# An antibody Fv against a Clostridium helix-turn-helix protein

The starting design was an antibody Fv set against a largely helical surface of a helix-turn-helix protein from Clostridium.

Target sequence: MSKIREIRIKSQLDTESACNKLGISKSMLYKIETGYRQPSKTLILKMSQLYQCTIEEIYKILGLVN

Starting design: VH: QVQLVQSGAEVKKPGSSVKVSCKASGGSISSYLISWVRQAPGQGLEWMGWIYPRYDLINYAQKFQGRVIITADESSNTAYMELNSLKSEDTAVYYCAKLSYSSSSSSSRGYTYYLDIWGQGTMVTVSS VL: DIVLTQTPLSLPVSLGDQASISCRSSQSLLYNNGNNNLHWYLQKPGQSPKLLIYKASNRDSGVPDRFSGSGSGTDFTLKISRVEAEDLGVYFCSQNGENIPITFGAGTKLELK

Backbone model:
């Protein structure tokens, strides 16, 4: 299970709720959570807000920084 | 200790542009969320936008979208705010300020941002 | 946009008085982690604003304990138990957590009678 998916689950957000709040499709959420696509900068900001993680933490969780 | 030092006061004519600098010391500008806030004489505070240079993230207040350009130069450790098409209503003190968050490992503390370090302010006067 | 409404806009006091400033938000600032993303700043005459209280009730380092913040959701209060001369200036509430844009209250000027 990907780290970013774990964070969504810990935020008590199911797939439907997260998609609605992030403004993305379930397919896009799946691709982001499995690493198939990188989220846009705008989406990273929304994820930081929704998952209550700092921007730095989101980048680390997504594997975009060490 | 992080410090933010801004460029000096400016007097501008309507229709011109101003570019205010904000030099950081005690840390790298690229690792900070730098916000720009202005205050017209006798008025409250108005957020203009912020930049996080490390990730090339920029967010502008809707009111200033299209007139403000916020940049950072890592080699000089300086952030900039440029405001174009100046009007008399743009007469204000312009502040840069660093957004901070708790470094705690607790998730309940790691995503709350607040402005903890402010520059000294730059007075910009727009008059004919 | 989230609107923050401060009352009063001017608060004349004598030194040693208790002072109370209100900030009301157009939307709840209580987030699902239990934090209220409401902050207080003091701007002394001729100075930049400085952080006073973060997350509704936490004093910043070096802030005297005569300052206390309280409230949750939409209604927040800053209290000064005994006003001193160094406390004079303009107090602003702000929200700048998860919501964009960042917004400020109009300010409350704490001044001598």
């Amino acid at each position: 299970m990907s780290k970013i998916r774990e964070i969504r689950i810990k935020s008590q957000l199911d797939t439907e709720s997260a998609c609605n709040k992030l403004g993305i499709s379930k397919s896009m959420l799946y691709k982001i959570e499995t690493g198939y696509r990188q989220p846009s900068k705008t989406l990273i900001l929304k994820m930081s807000q929704l998952y209550q993680c700092t921007i730095e933490e989101i980048y680390k969780i997504l594997g975009l920084v060490n | 200790q992080v410090q933010l030092v801004q460029s000096g006061a400016e007097v501008k004519k309507p229709g011109s542009s101003v570019k205010v600098s904000c030099k950081a010391s005690g840390g790298s500008i690229s690792s900070y969320l730098i916000s720009w806030v202005r205050q017209a004489p006798g008025q409250g505070l108005e957020w203009m936008g912020w930049i996080y240079p490390r990730y090339d993230l920029i967010n502008y207040a809707q009111k200033f979208q299209g007139r403000v350009i916020i940049t950072a130069d890592e080699s000089s450790n300086t952030a900039y705010m440029e405001l174009n098409s100046l009007k008399s209503e743009d007469t204000a003190v312009y502040y840069c300020a660093k957004l901070s968050y708790s470094s705690s490992s607790s998730s309940s503390r790691g995503y709350t941002y607040y402005l903890d370090i402010w520059g000294q302010g730059t007075m910009v006067t727009v008059s004919s | 946009d989230i609107v923050l409404t401060q009352t009063p806009l001017s608060l004349p006091v004598s030194l040693g008085d208790q002072a109370s400033i209100s900030c009301r938000s157009s939307q709840s600032l209580l987030y699902n982690n239990g934090n209220n993303n409401l902050h207080w700043y003091l701007q002394k005459p001729g100075q930049s604003p400085k952080l006073l209280i973060y997350k509704a009730s936490n004093r910043d380092s070096g802030v005297p304990d005569r300052f206390s913040g309280s409230g949750s959701g939409t209604d927040f209060t800053l209290k000064i138990s005994r006003v001193e001369a160094e406390d004079l200036g303009v107090y602003f509430c702000s929200q700048n957590g998860e919501n964009i844009p960042i917004t400020f209250g109009a300010g409350t000027k704490l001044e001598l009678k």

All structures and outcomes here were predicted, and none rested on measured binding. Residues are numbered sequentially along each chain.

Heavy-chain Leu33, Tyr52, Tyr55 and Leu57 surrounded target Ile55, whose backbone formed a hydrogen bond with heavy-chain Tyr113. Heavy-chain Arg54 and Asp56 made salt bridges to target Glu56 and Lys41, respectively. The light chain contributed little beyond Asn33, which lay against target Gln52.

## 1. Heavy-chain Arg54

The variant with histidine in place of heavy-chain Arg54 lost predicted affinity. It could not be placed reliably on the target. Shorter and mostly neutral, histidine was probably a poor substitute in the salt bridge with target Glu56.

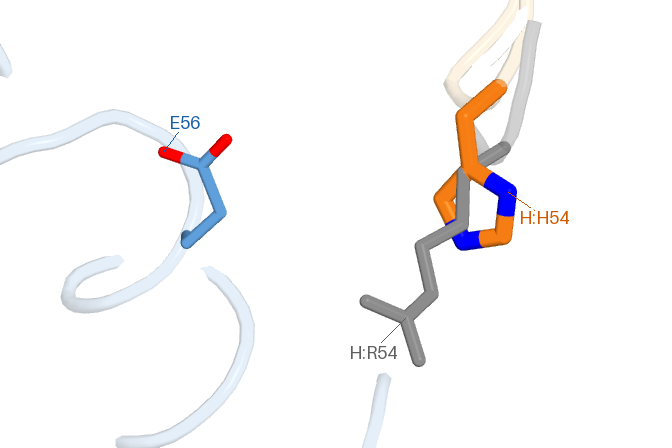
Heavy-chain Arg54 (gray) and its replacement histidine (orange), with target Glu56 (blue). Only one of the repeated predictions is pictured each time, with dashes for its possible hydrogen bonds; only those that persist from model to model count as bonds in the text.

## 2. Heavy-chain Tyr111 and light-chain Ile100

The binder with isoleucine in place of heavy-chain Tyr111 and threonine in place of light-chain Ile100 was predicted to underperform the running best. Its placement was uncertain. Tyr111 had packed against target Gln52 and Cys53, whereas Ile100 only grazed target Gln49, but neither mutation was tested alone.

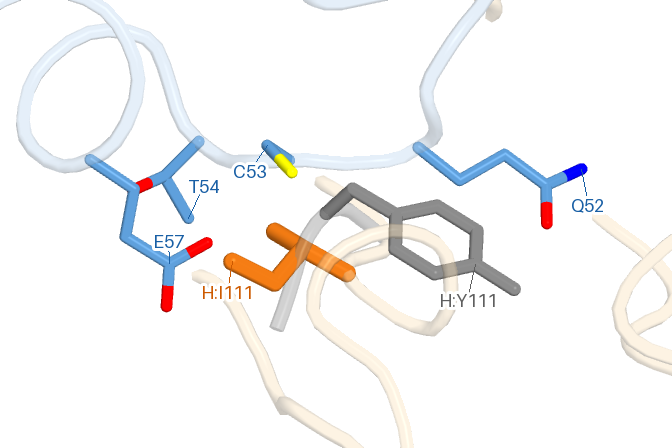
Isoleucine replacing heavy-chain Tyr111, overlaid on the earlier pose near target Gln52 and Cys53.

## 3. Heavy-chain Arg109

Modelled with the target, the candidate with glycine in place of heavy-chain Arg109 seemed a weaker binder. No dependable arrangement emerged. The arginine had made no lasting target contact, so contacts did not explain the loss.

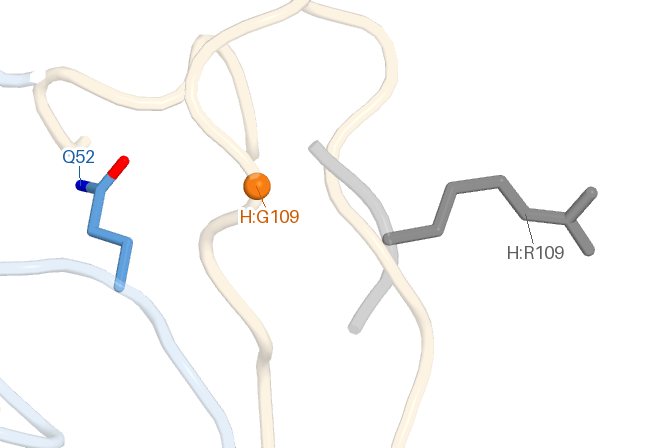
Glycine replacing heavy-chain Arg109, overlaid on the earlier pose near target Gln52.

## 4. Heavy-chain Tyr55 and light-chain Glu98

Phenylalanine in place of heavy-chain Tyr55, with leucine in place of light-chain Glu98, was computed to be beneficial, and this candidate became the running best. Phenylalanine gave up a hydrogen bond to target Glu56 and contact with Val65 but kept the remaining packing. Unlike the glutamate, leucine engaged the target, packing against Ile55 and bonding through its own backbone to Gln49. The backbone of light-chain Asn32 also bonded to target Gln52. Greater light-chain involvement may have outweighed the losses.

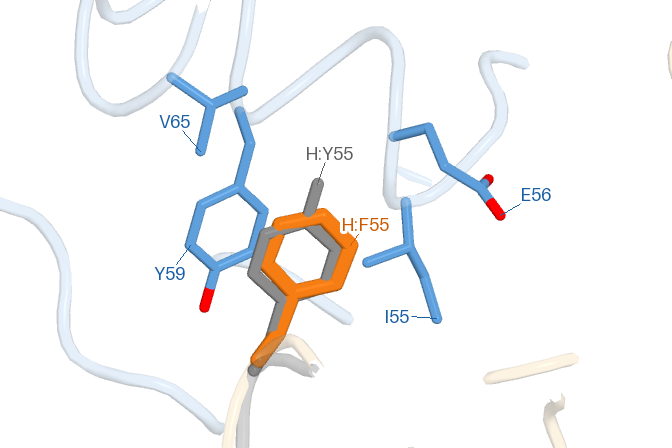
Phenylalanine replacing heavy-chain Tyr55, with target Ile55, Glu56, Tyr59 and Val65.

## 5. Heavy-chain Arg109, light-chain Asn32 and Pro101

With glycine in place of heavy-chain Arg109, and phenylalanine and glutamine in place of light-chain Asn32 and Pro101, the binder was predicted to outperform the running best. All three mutations were carried forward.

Phenylalanine lost the backbone hydrogen bond to target Gln52 but spread its packing to target Ser11 and Tyr51, while heavy-chain Tyr111 formed a backbone-to-backbone bond with that glutamine. The contacts Arg109 had by then acquired with target Lys10 and Cys53 disappeared, and light-chain position 101 stayed uninvolved. The broad aromatic ring was a plausible, though unisolated, source of the gain.

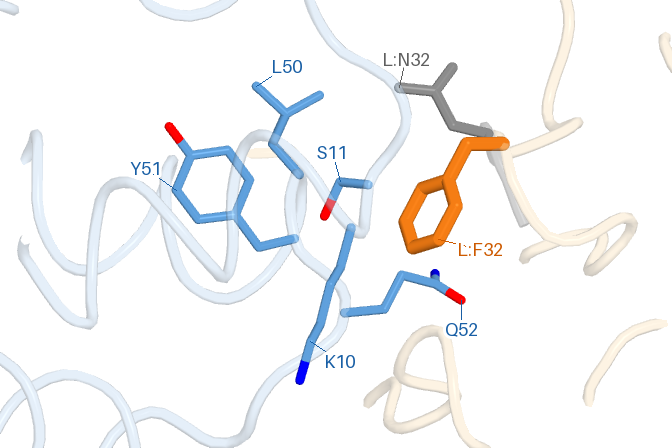
Phenylalanine replacing light-chain Asn32, overlaid on the new pose near target Ser11, Tyr51 and Gln52.

## 6. Heavy-chain Tyr52 and light-chain Tyr31

The variant with methionine in place of heavy-chain Tyr52 and histidine in place of light-chain Tyr31 lost predicted affinity. Methionine still met target Ile55 and added Glu56, and histidine still met target Gln52. The contacts offered no clear explanation.

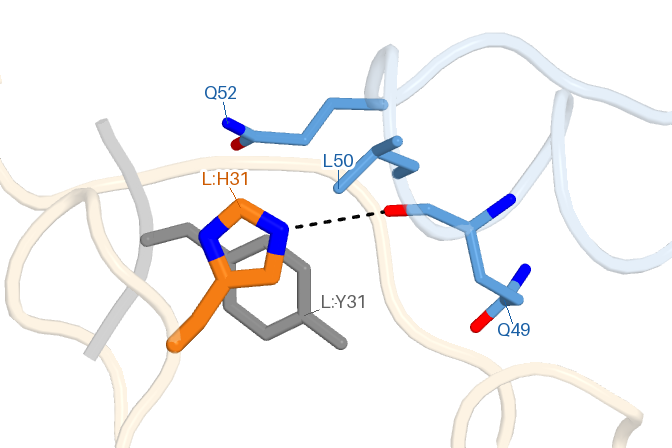
Histidine replacing light-chain Tyr31, with target Gln49, Leu50 and Gln52.

## 7. Heavy-chain Arg54 and Ser108, light-chain Leu98

The binder with valine and arginine in place of heavy-chain Arg54 and Ser108, and methionine in place of light-chain Leu98, was predicted roughly to match the running best and was not retained. The pose shifted, and methionine packed against target Ser48, Gln52, Cys53 and Thr54 instead of Lys46, Gln49 and Leu50. Neither new heavy-chain residue engaged the target. The salt bridge to target Glu56 vanished, perhaps offset by a new hydrogen bond from heavy-chain Tyr52.

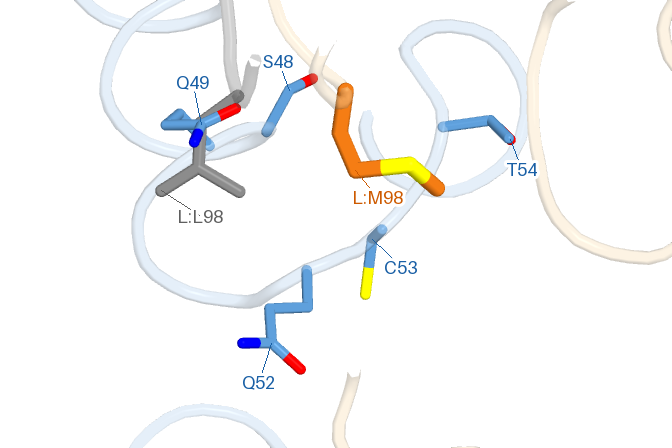
Methionine replacing light-chain Leu98, overlaid on the new pose near target Ser48, Gln49 and Gln52.

## 8. Heavy-chain Leu33 and light-chain Tyr31

In the modelled complex, methionine in place of heavy-chain Leu33 and asparagine in place of light-chain Tyr31 seemed to weaken binding. Methionine made fuller contact with target Ile55, but the small asparagine scarcely reached target Gln52. Heavy-chain Tyr111 lost its backbone bond to that glutamine, and heavy-chain Tyr113 its packing against target Thr54 and Ile55. These losses apparently dominated.

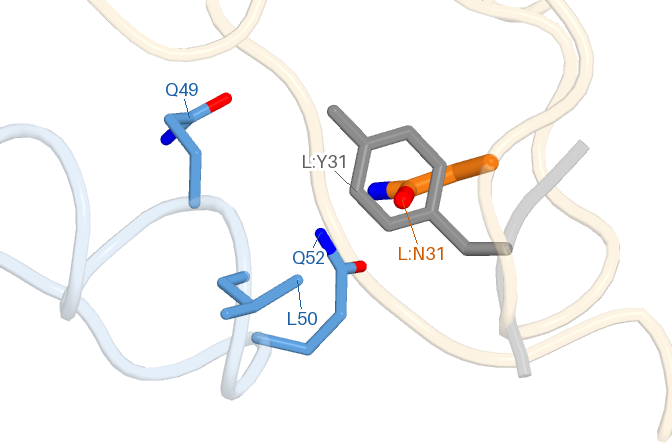
Asparagine replacing light-chain Tyr31, with target Gln49, Leu50 and Gln52.

## 9. Heavy-chain Phe55, Gly109 and Tyr113

Isoleucine, proline and leucine in place of heavy-chain Phe55, Gly109 and Tyr113, respectively, were computed to be strongly detrimental. Isoleucine reached only target Tyr59, abandoning Ile55, Glu56 and Val65, and proline merely brushed target Gln52. Leucine, lacking ring and hydroxyl, lost the packing against target Thr54 and Ile55 and the bond to the latter's backbone. Removing both aromatics probably left this central patch poorly covered.

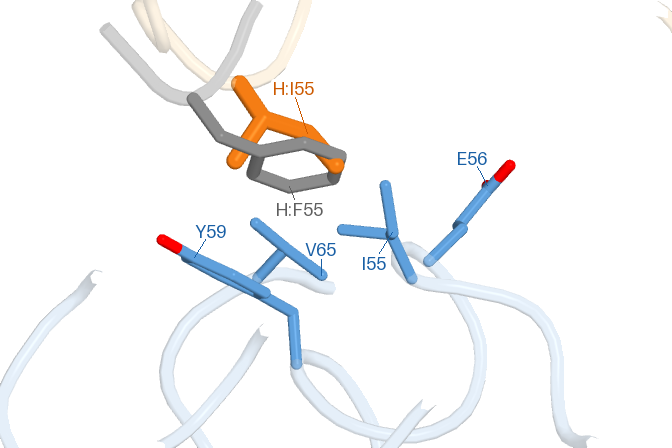
Isoleucine replacing heavy-chain Phe55, with target Ile55, Glu56, Tyr59 and Val65.

## 10. Heavy-chain Tyr111 and Tyr113

With valine in place of heavy-chain Tyr111 and histidine in place of heavy-chain Tyr113, predicted binding fell far below the running best. Valine kept the backbone bond to target Gln52 and widened its packing. Histidine bonded to target Gln49 but lost hold of Thr54 and Ile55, again suggesting that Tyr113 was an anchor.

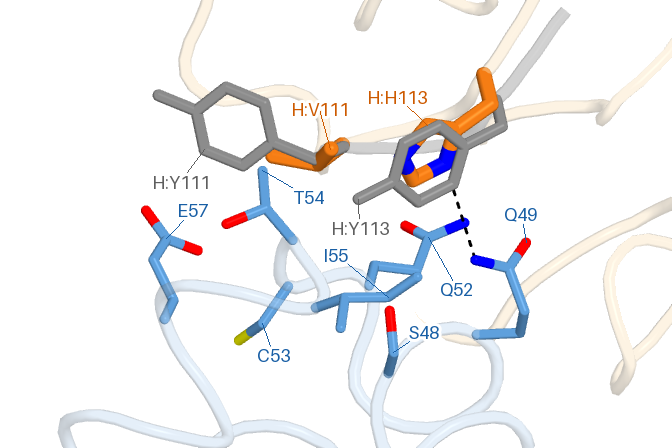
Valine and histidine replacing heavy-chain Tyr111 and Tyr113, with target Gln49, Gln52, Thr54 and Ile55.

## 11. Light-chain Tyr31 and Phe32

The variant with arginine and asparagine in place of light-chain Tyr31 and Phe32 lost predicted affinity. Arginine stayed against target Gln52. Asparagine left target Ser11, Tyr51 and Gln52 for Leu13 and a hydrogen bond to the Gln12 backbone, seemingly a poor exchange for aromatic packing.

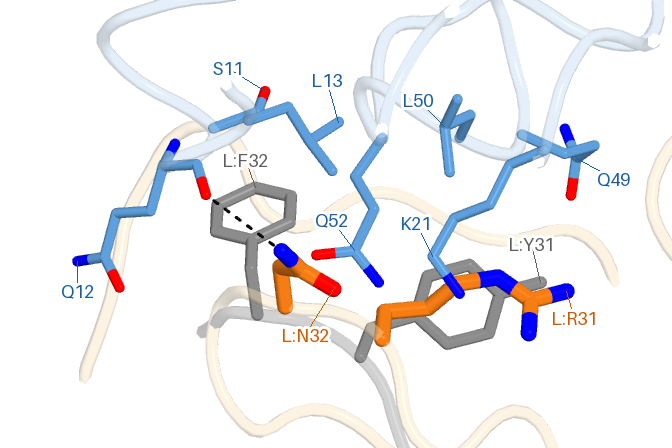
Arginine and asparagine replacing light-chain Tyr31 and Phe32, with target Ser11, Gln12, Leu13 and Gln52.

## 12. Light-chain Asn96 and Gly97

The binder with aspartate and histidine in place of light-chain Asn96 and Gly97 was predicted to underperform the running best by a wide margin. Both original residues had skimmed target Gln49, and afterwards only histidine did. Light-chain Asn35 lost a hydrogen bond to target Gln52, and heavy-chain Tyr113 its packing against target Ile55. The added charge or bulk may have unsettled neighbouring loops.

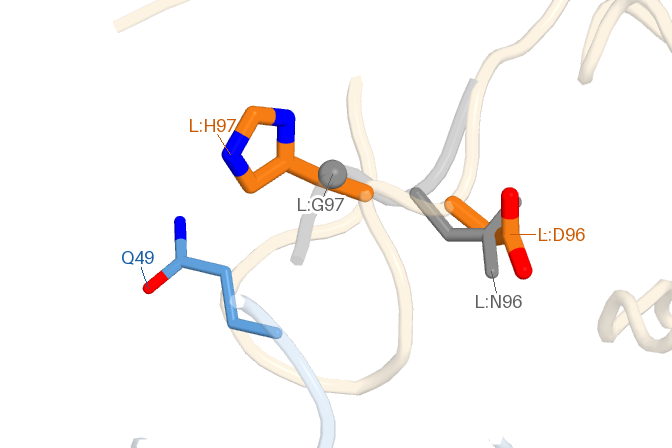
Aspartate and histidine replacing light-chain Asn96 and Gly97, overlaid on the new pose near target Gln49.

## 13. Heavy-chain Arg54, Leu57 and Ser108

As modelled, the candidate with histidine, valine and glutamate in place of heavy-chain Arg54, Leu57 and Ser108 seemed a much weaker binder. Its position on the target was unresolved. Ser108 had been uninvolved, but Arg54 had paired with target Glu56 and Leu57 had packed against target Lys41 and Ile55, making those two mutations the likelier causes.

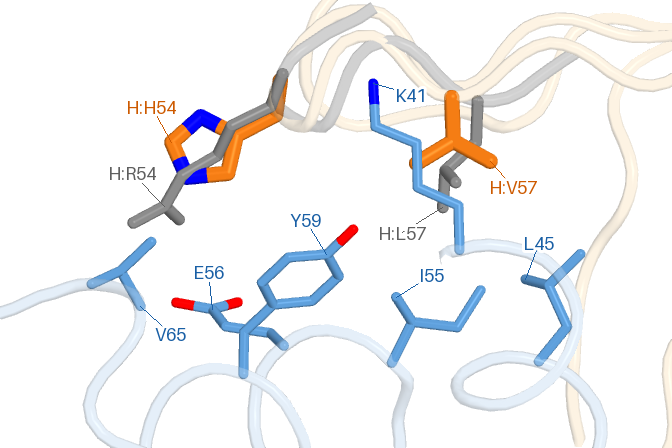
Histidine and valine replacing heavy-chain Arg54 and Leu57, with target Lys41, Ile55 and Glu56.

## 14. Light-chain Asn96

Tyrosine in place of light-chain Asn96 was computed to be beneficial and was carried forward. It packed against target Gln49, which asparagine had hardly reached, suggesting that the ring filled spare space. Light-chain Ile100 shifted from target Gln49 to Leu45, joined there by heavy-chain Asn59, while heavy-chain Leu33 took over from Leu57 against target Ile55.

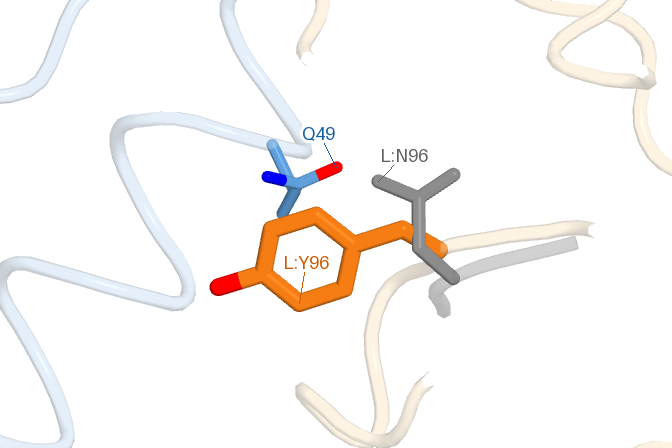
Tyrosine replacing light-chain Asn96, with target Gln49.

## 15. Light-chain Tyr96 and Ile100

With arginine and leucine in place of light-chain Tyr96 and Ile100, the binder was predicted to underperform the running best. Leucine preserved the contacts with target Leu45 and Lys46. Arginine traded packing against target Gln49 for hydrogen bonds, which may not have repaid the cost of shedding water from a charged group.

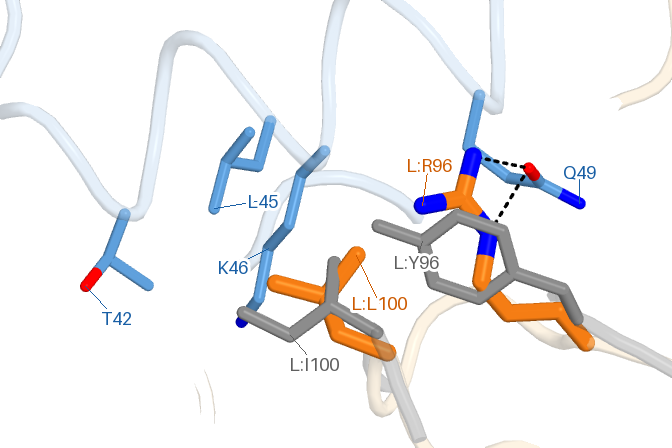
Arginine and leucine replacing light-chain Tyr96 and Ile100, with target Leu45, Lys46 and Gln49.

## The final design and the target's preferences

Candidate 14 was the overall best, with a confidently modelled interface and far better predicted binding than the start. It carried heavy-chain Phe55 and Gly109 and light-chain Phe32, Tyr96, Leu98 and Gln101.

Final design: VH: QVQLVQSGAEVKKPGSSVKVSCKASGGSISSYLISWVRQAPGQGLEWMGWIYPRFDLINYAQKFQGRVIITADESSNTAYMELNSLKSEDTAVYYCAKLSYSSSSSSSGGYTYYLDIWGQGTMVTVSS VL: DIVLTQTPLSLPVSLGDQASISCRSSQSLLYFNGNNNLHWYLQKPGQSPKLLIYKASNRDSGVPDRFSGSGSGTDFTLKISRVEAEDLGVYFCSQYGLNIQITFGAGTKLELK

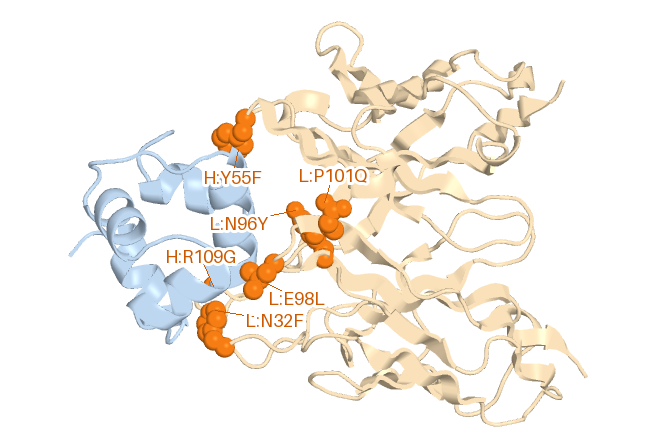
The final complex, with the target pale blue, the binder pale orange and the mutated side chains as orange spheres.

The predictions favored a hydrophobic, largely aromatic enclosure for target Ile55, built from heavy-chain Leu33, Tyr52, Phe55 and Tyr113, the last also bonding to the target backbone. Complementary charges flanked it, with heavy-chain Arg54 facing target Glu56 and heavy-chain Asp56 facing target Lys41. They also favored aromatic rings at light-chain positions 31, 32 and 96, over target Gln52 and Gln49, and aliphatic side chains at light-chain 98 and 100, against target Leu50 and Leu45.

They weighed against histidine at heavy-chain 54 and, on the evidence of combined mutations, against replacing the interface rings with smaller or charged residues. Even at the target's polar glutamines, aromatic packing generally fared better in the models than additional side-chain hydrogen bonds.